# Mutations in a minibinder against an Oscillatoriales pentapeptide repeat protein

Target, a pentapeptide repeat-containing protein from Oscillatoriales: MFWMTVARLSERYNAGERNFAGIRLYSESCRKPEVGNILNLRDVILSAIILSGADISGPNLSLINLHGAQLVGTQLSNTSLREADLSGADLTGANLANARLHKANLRGAKLIGANLTGAQLIEADLTNADLSESILCQVNLSKIKLDEECHRQILCTKALLWQTYLPDGTFISSPRYHD

Starting minibinder, 94 residues: FSEEDFDPKTFMSEEDLEKLLKMAEKRAKEEGIKDPEKLEKIKLIIRNALERHKELFKKIEATGNPELIELLIHAFRAILLRVAEARIEEEKKL

Here is the predicted structure of the unmutated complex.
Amino acid sequence: MFWMTVARLSERYNAGERNFAGIRLYSESCRKPEVGNILNLRDVILSAIILSGADISGPNLSLINLHGAQLVGTQLSNTSLREADLSGADLTGANLANARLHKANLRGAKLIGANLTGAQLIEADLTNADLSESILCQVNLSKIKLDEECHRQILCTKALLWQTYLPDGTFISSPRYHD
Amino acid sequence: FSEEDFDPKTFMSEEDLEKLLKMAEKRAKEEGIKDPEKLEKIKLIIRNALERHKELFKKIEATGNPELIELLIHAFRAILLRVAEARIEEEKKL
Repeated sequence: MFWMTVARLSERYNAGERNFAGIRLYSESCRKPEVGNILNLRDVILSAIILSGADISGPNLSLINLHGAQLVGTQLSNTSLREADLSGADLTGANLANARLHKANLRGAKLIGANLTGAQLIEADLTNADLSESILCQVNLSKIKLDEECHRQILCTKALLWQTYLPDGTFISSPRYHD
Repeated sequence: FSEEDFDPKTFMSEEDLEKLLKMAEKRAKEEGIKDPEKLEKIKLIIRNALERHKELFKKIEATGNPELIELLIHAFRAILLRVAEARIEEEKKL
């Protein structure tokens, strides 16, 4: 397992490297406590990067651009992804438990089999996202963004529900698979 | 892939995991992935996916809700199968 910082990852990506499957990210290269949020990742563009199987839960990833990234089986639990661009990303089987995804762009993302237990998704855009077979335990989808033509519906066939609010506000208190 | 090859009432045993890894390797070879290093990376990603979800299983098991636990076991196995399929497709494009 190769360890690196977001800064080093961005440097190698900008040099043309795309395959970082299985790496692990450290929190920050900076050692000062109050600068944990100084790395505003708005300018870090990692579109189409391959991070499948990586553990990128260490750093704060708010505002990062991961458009079209390959994140199959990636560890993202407890990670801040506020306002991140994950549109078109392949998050199949990713661990997003307790991830903070407020206002994240997840349009067209593949969340097939992703673990979203306890994830926070207020104002996240899930238009055309595929949540089939995902784990949606203790998730509130009533506050997500969906384009009007979606009629407050998402693709979540066979998702595991328990203490889950669906986009229309329906509360599922007992465990079951969604049809 | 199909979860019918696994015992529906037990968590992914080491034996079941090795069966899944062999199936994934066989499928990857049939899809043209010949590089041994790529094959080992596919298997490593599947192993890591299992390990990364064990903590959630322990937390849900502590709820004492047997119906939820059974459904979660099925869900985790389905997740591992989907990870295998997606990783193989990813390697084919590389």

The site consisted mainly of target loops bearing Gly53, Gly73, Gly93 and Gly113, whose lack of side chains leaves backbone accessible. Binder helix 2 ran from target Ser52 to Thr117. Helix 3 stretched from target Gln70 and Val72, past Glu133, to a largely nonpolar patch of Leu160, Trp162, Pro175 and Tyr177.

All structures and binding effects were computed, and experiments might show otherwise. Each mutant was made from, and compared with, the incumbent, the best design up to that point.

## p.Arg87Ala

Predicted affinity increased with p.Arg87Ala in helix 3, and this mutant became the incumbent. The arginine had only grazed target Ala21, Ser52 and Val72, and alanine just brushed Val72. Elsewhere, binder Ile45 reached target Val72, and binder Asn48 hydrogen-bonded to the target Gly53 backbone. Removing a long, charged side chain may have let helix 2 settle closer.

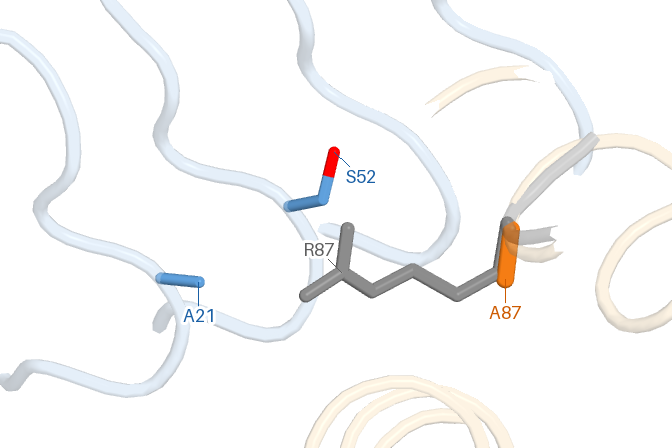
The p.Arg87Ala site, with the old side chain in gray, the new one in orange, and target Ala21 and Ser52 in blue. Throughout, dashed lines are the polar contacts of just the one model drawn; a bond that most other predictions lack is treated as absent in the text.

## p.Phe76Gly

The helix 3 mutation p.Phe76Gly left predicted binding essentially unchanged and was not kept. Target Ile135 lost contact with both the ring and binder Leu72, while binder His53 gained a hydrogen bond to the target Gly93 backbone. The ring apparently contributed little, or its loss was offset.

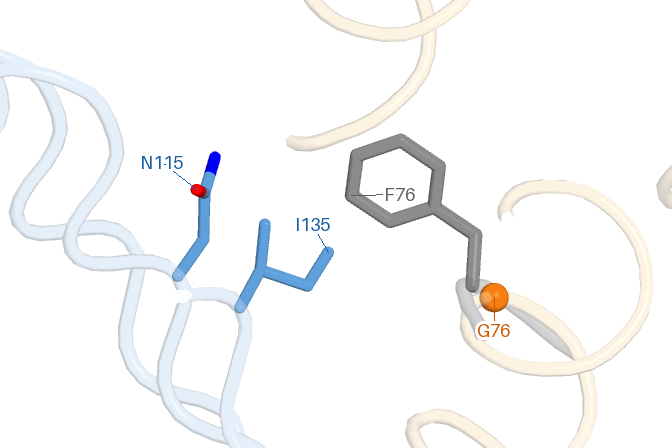
The p.Phe76Gly site with target Asn115 and Ile135.

## p.Ile45Glu

With p.Ile45Glu in helix 2, predicted affinity decreased sharply, and the incumbent stood. Isoleucine had covered target Ser52, Gly53 and Val72, whereas glutamate scarcely reached Ser52. The bond from binder Asn48 to target Gly53 also disappeared. This uncharged surface probably offered a carboxylate little in return for shedding its water.

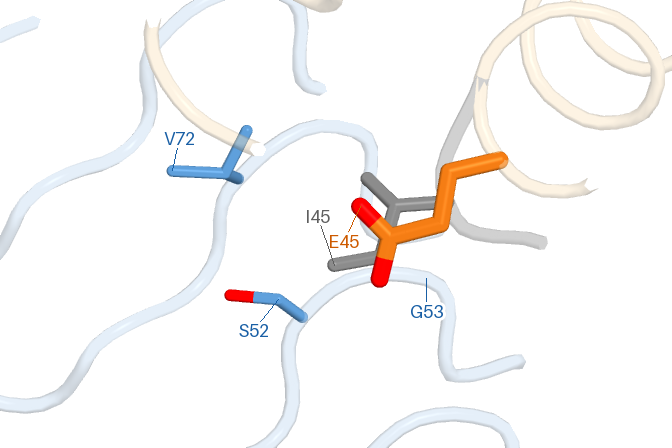
Mutation p.Ile45Glu beside target Ser52, Gly53 and Val72.

## p.His53Asn, p.Val83Tyr and p.Glu90Gln

The mutant combining p.His53Asn in helix 2 with p.Val83Tyr and p.Glu90Gln in helix 3 was far inferior by the score and was discarded. In the incumbent, His53 had touched target Asn95, Val83 had rested against target Gly93, and Glu90 had hydrogen-bonded to target Ser52. The mutant could not be placed reliably on the target, so its contacts were unknown. A tyrosine ring may have been too bulky so near the target backbone, but no single mutation could be blamed.

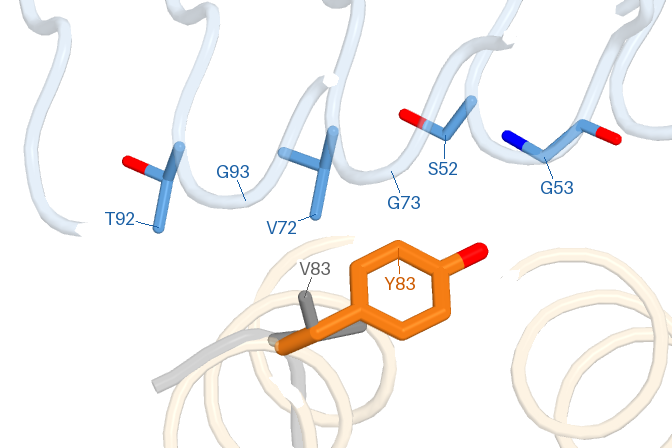
Mutation p.Val83Tyr among target Ser52, Gly53, Val72, Gly73, Thr92 and Gly93.

## p.Leu94Ala

The predicted effect of p.Leu94Ala, in the binder's C-terminal loop, was neutral, and leucine was retained. Leucine had leaned on target Ile50, while alanine made no lasting contact. This nonpolar contact at the chain's end seemed to matter little.

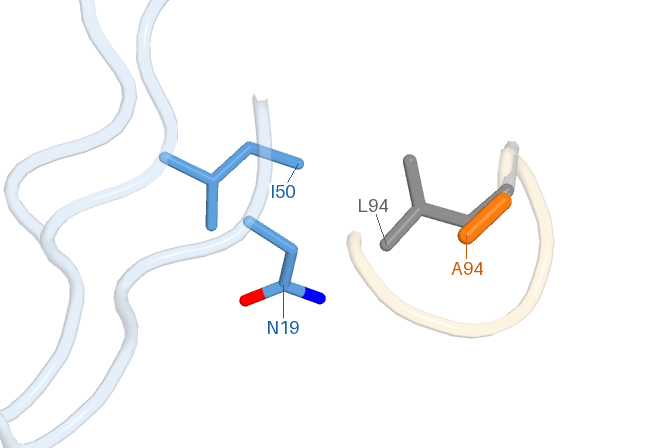
The p.Leu94Ala site with target Asn19 and Ile50.

## p.Lys41Gln, p.Leu71Met and p.Arg82Asn

Predicted binding was greatly reduced by p.Lys41Gln in helix 2 together with p.Leu71Met and p.Arg82Asn in helix 3, and none was kept. Gln41 hydrogen-bonded to target Asn19 and lay against Ala21, both of which lysine had only skimmed. Met71 preserved leucine's contacts with target Leu160, Pro175 and Tyr177 and added Arg176. Asn82 gave up arginine's contact with target Ile112 and replaced its salt bridge to Glu133 with a hydrogen bond. That exchange was the likeliest cause, although it was not tested alone.

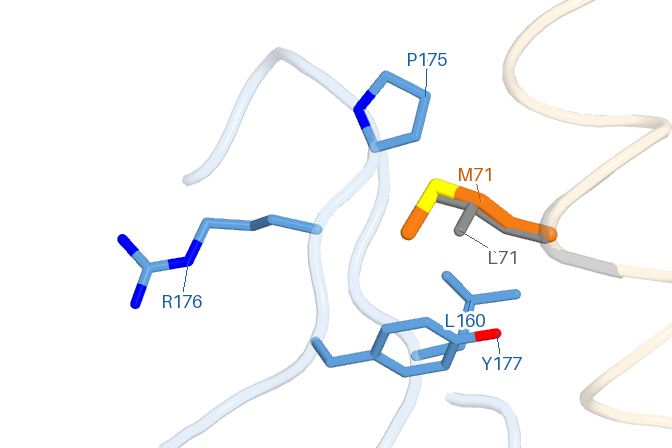
Mutation p.Leu71Met beside target Leu160, Pro175, Arg176 and Tyr177.

## p.Ile79Asn

In helix 3, p.Ile79Asn was computed to be strongly unfavorable and was rejected. Isoleucine had spanned target Gly93, Gly113 and Ile135. Asparagine touched only Gly113, bonding to its backbone. The new hydrogen bond probably did not repay the cost of burying a polar amide.

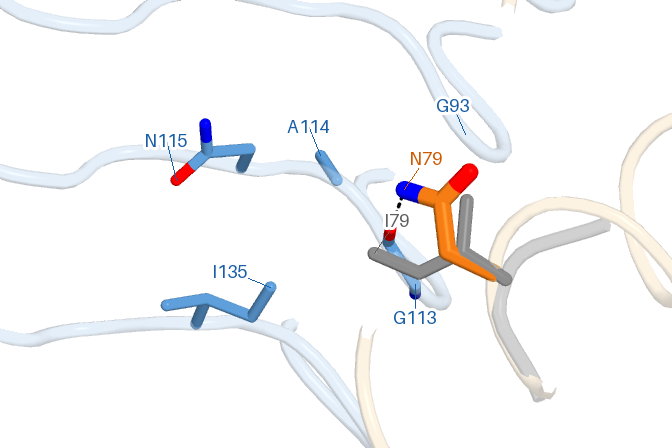
The p.Ile79Asn site with target Gly93, Gly113, Ala114, Asn115 and Ile135.

## p.Glu90Asp

Predicted affinity decreased with p.Glu90Asp, late in helix 3, so glutamate stayed. The shorter side chain lost the hydrogen bond to target Ser52 and lay against Gln70, near the target's own Asp90. Repulsion between the two carboxylates, perhaps compounded by the missing bond, was a plausible explanation.

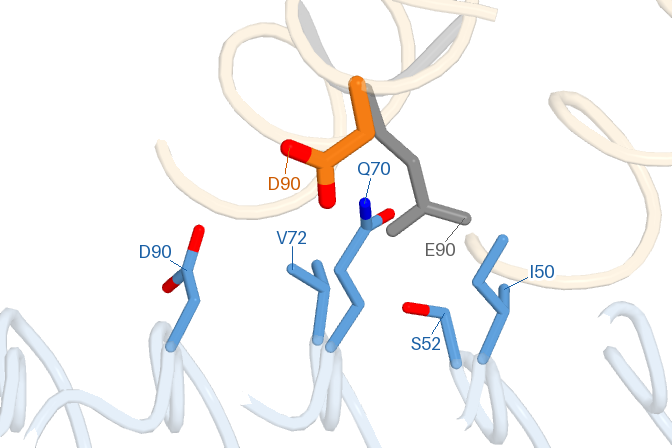
Binder p.Glu90Asp with target Ile50, Ser52, Gln70, Val72 and Asp90.

## p.Arg52Tyr

Predicted binding was improved by p.Arg52Tyr in helix 2, which joined Ala87 in the incumbent. Arginine had bonded to the backbone of target Gly53 and Ala54, but sat near the like-charged target Arg24. Tyrosine kept the Gly53 bond and a main-chain bond to target Asn95, and spread across target Gly53, Ala54, Asp55, Thr74 and Gln75. A flat, neutral ring likely covered these loops better while relieving the repulsion.

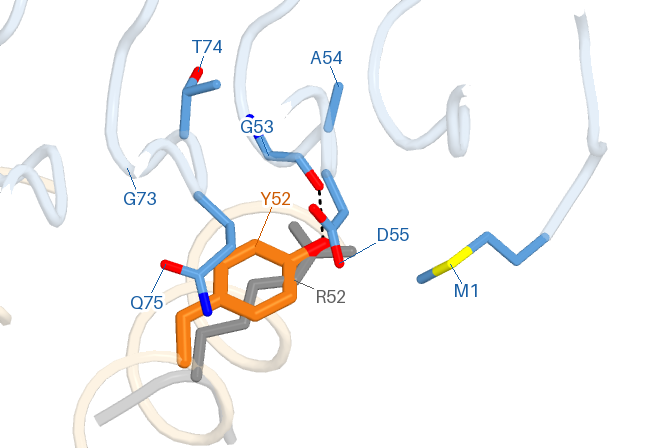
Mutation p.Arg52Tyr among target Gly53, Ala54, Asp55, Thr74 and Gln75.

## p.Ile79Ala

The p.Ile79Ala mutant was about level with the incumbent by the score and did not replace it. Alanine still met target Gly113 but fell short of Gly93 and Ile135. Set beside the asparagine result, this suggested that the position tolerated lost bulk much better than added polarity.

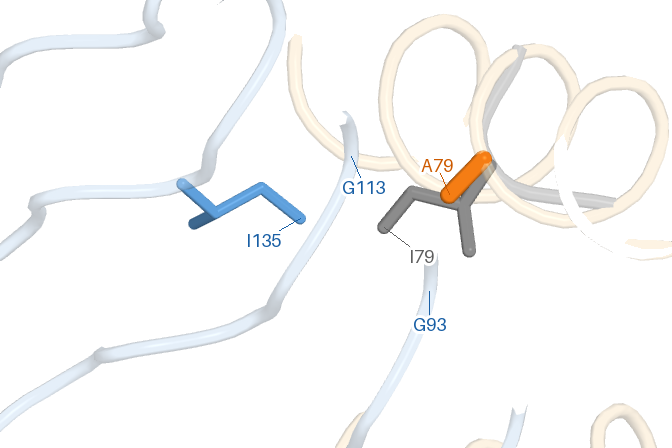
The p.Ile79Ala site with target Gly93, Gly113 and Ile135.

## p.Leu68Phe

Early in helix 3, p.Leu68Phe was computed to be neutral and was not adopted. Phenylalanine retained leucine's contacts with target Trp162 and Pro175 and also reached Cys137. Binder His53 exchanged contact with target Asn115 for a bond to the Gly93 backbone, and binder Glu67 left target Pro175. The larger ring seemed to redistribute contacts without net benefit.

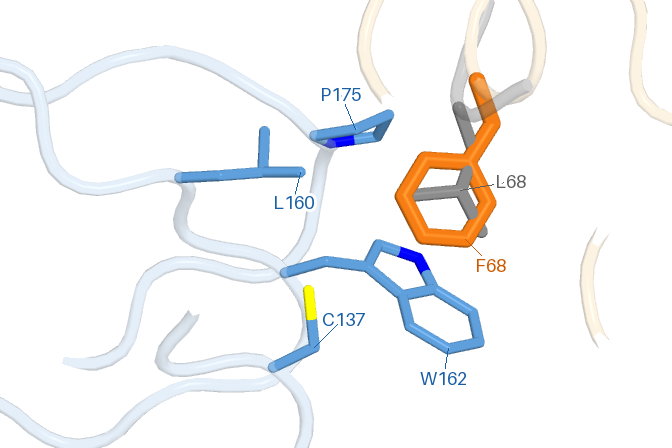
Mutation p.Leu68Phe beside target Cys137, Leu160, Trp162 and Pro175.

## p.Lys41Glu, p.Tyr52Phe and p.Glu90Ile

Together, p.Lys41Glu, p.Tyr52Phe and p.Glu90Ile left predicted affinity about the same, and the incumbent remained. Glu41 added a hydrogen bond to target Asn19. Phe52 lost tyrosine's bond to target Gly53 but covered the same surface and reached Met1. Ile90 traded the bond to target Ser52 for contact with Gln70 and Val72. Neither lost bond appeared indispensable, although gains and losses may have cancelled.

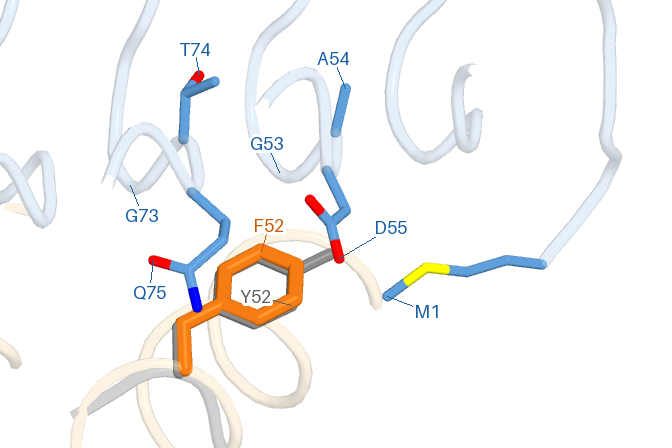
Mutation p.Tyr52Phe among target Met1, Gly53, Ala54, Asp55, Thr74 and Gln75.

## p.Lys22Glu

Predicted binding was practically unchanged by p.Lys22Glu, which was not carried forward. Neither side chain at this helix 1 position engaged the target consistently, which probably explained the indifference to charge reversal.

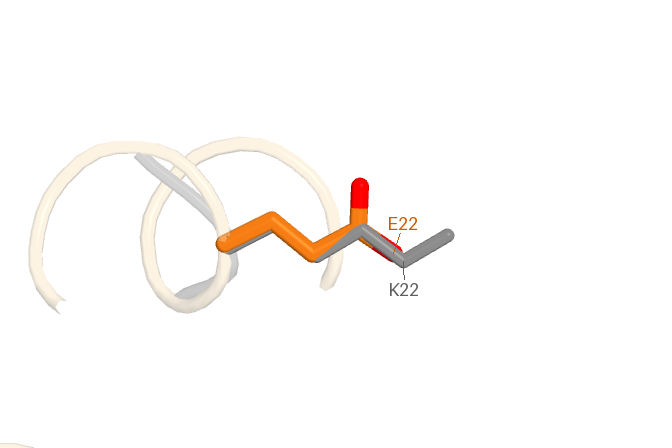
The p.Lys22Glu site, with no target residue near enough to be drawn.

## p.Leu68Trp, p.Leu71Phe and p.Ile79Gln

The predicted effect of combining p.Leu68Trp, p.Leu71Phe and p.Ile79Gln in helix 3 was negative, and all were dropped. Trp68 met target Trp162 and Pro175, as leucine had. Phe71 added target Arg176 but lost the main-chain bond to Tyr177, which bonded to binder His74 instead. Gln79, like asparagine earlier, bonded to the target Gly113 backbone and lost Gly93 and Ile135. A buried amide may again have been costly, but its effect could not be separated from that of the larger rings.

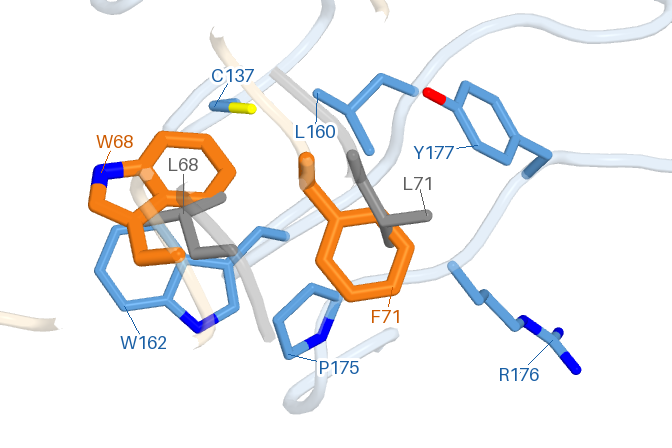
Mutations p.Leu71Phe and p.Leu68Trp with target Leu160, Trp162, Pro175, Arg176 and Tyr177.

## p.Ala86Gln

Predicted affinity hardly moved with p.Ala86Gln in helix 3, and alanine was retained. Glutamine maintained the contacts with target Val72 and Thr92 and added a hydrogen bond to target Asp90. Such a bond may gain little when it merely replaces bonds to water.

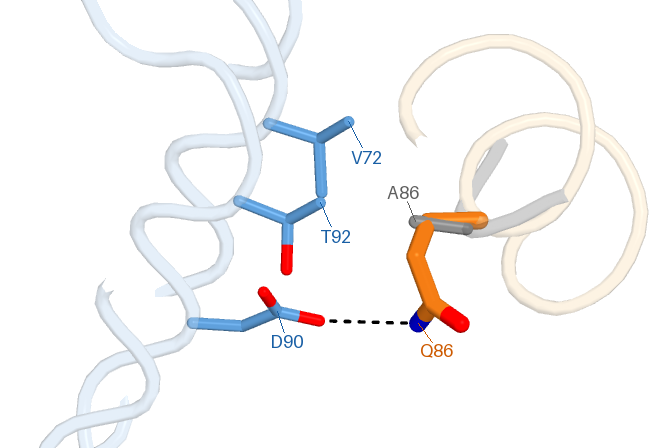
The p.Ala86Gln site with target Val72, Asp90 and Thr92.

## p.Leu94Glu

At the C-terminus, p.Leu94Glu had no clear predicted effect and was set aside. Glutamate stayed against target Ile50 and hydrogen-bonded to Asn19. As with alanine, the result implied that little depended on this side chain.

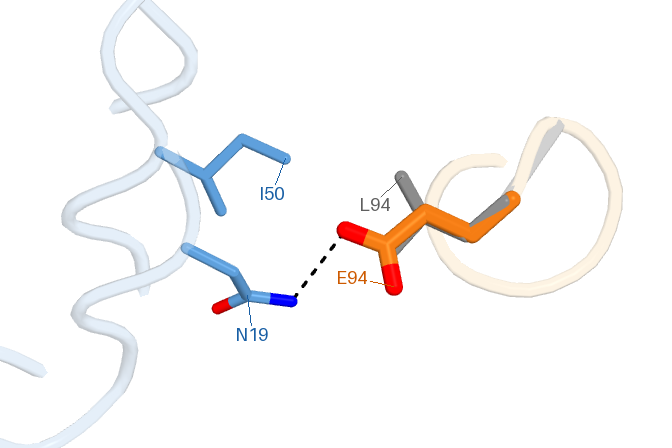
Mutation p.Leu94Glu beside target Asn19 and Ile50.

## p.Leu56Ser, p.Ala78Arg and p.Ile79Val

The mutant carrying p.Leu56Ser in helix 2 with p.Ala78Arg and p.Ile79Val in helix 3 was superior by the score and became the incumbent. Ser56 hydrogen-bonded to target Asn115, while binder Ile60 took over leucine's contact with target Thr117. Arg78 lay against target Glu133, which alanine had hardly reached, offering a complementary charge though no salt bridge. Val79 stayed nonpolar against target Gly93 and Gly113 but lost Ile135.

Elsewhere, binder Glu51 formed a salt bridge with target Arg24, binder His53 shifted from target Asn115 to the Gly93 backbone, and binder Leu72 left target Leu160. The gain could not be assigned to any one mutation.

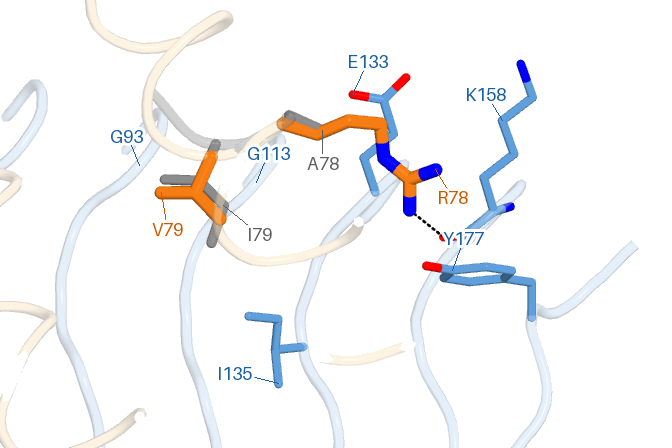
Mutations p.Ile79Val and p.Ala78Arg with target Gly93, Gly113, Glu133 and Ile135.

## The final design and the target's preferences

The best design carried p.Arg52Tyr, p.Leu56Ser, p.Ala78Arg, p.Ile79Val and p.Arg87Ala, and its predicted binding was greatly improved over the start.

Final sequence: FSEEDFDPKTFMSEEDLEKLLKMAEKRAKEEGIKDPEKLEKIKLIIRNALEYHKESFKKIEATGNPELIELLIHAFRRVLLRVAEAAIEEEKKL

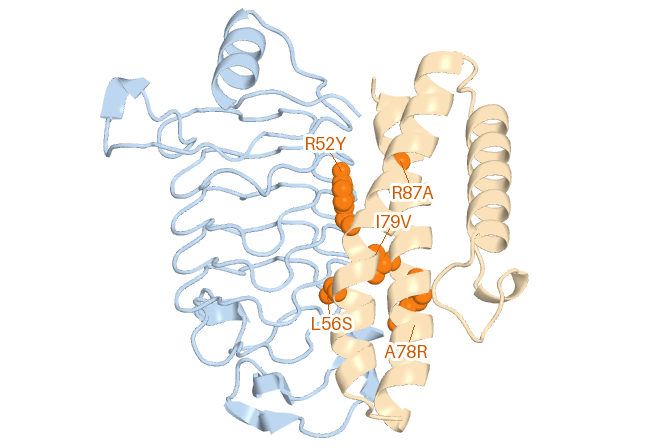
The whole final complex, with the target in pale blue, the binder in pale orange and side chains that differ from the start as orange spheres.

The predictions favored uncharged, largely nonpolar side chains against the target's glycine-rich loops: isoleucine at binder position 45, an aromatic ring at 52, an aliphatic residue at 79 and a small one at 87. In the confidently modelled final interface, binder Leu68 and Leu71 covered the patch around target Pro175, binder Val83 sat against target Gly93, and binder Arg82 paired with target Glu133. Support for keeping Leu71, Arg82 and Val83, and for adding Ser56 and Arg78, came only from combined mutations.

The predictions disfavored a negative charge at binder position 45, an amide at 79, arginine at 87 and aspartate at 90, where glutamate was preferred. Positions 22, 76, 86 and 94 tolerated the substitutions tried. Overall, the models favored covering the target's accessible backbone and keeping like charges apart, while an extra hydrogen bond was not enough in itself.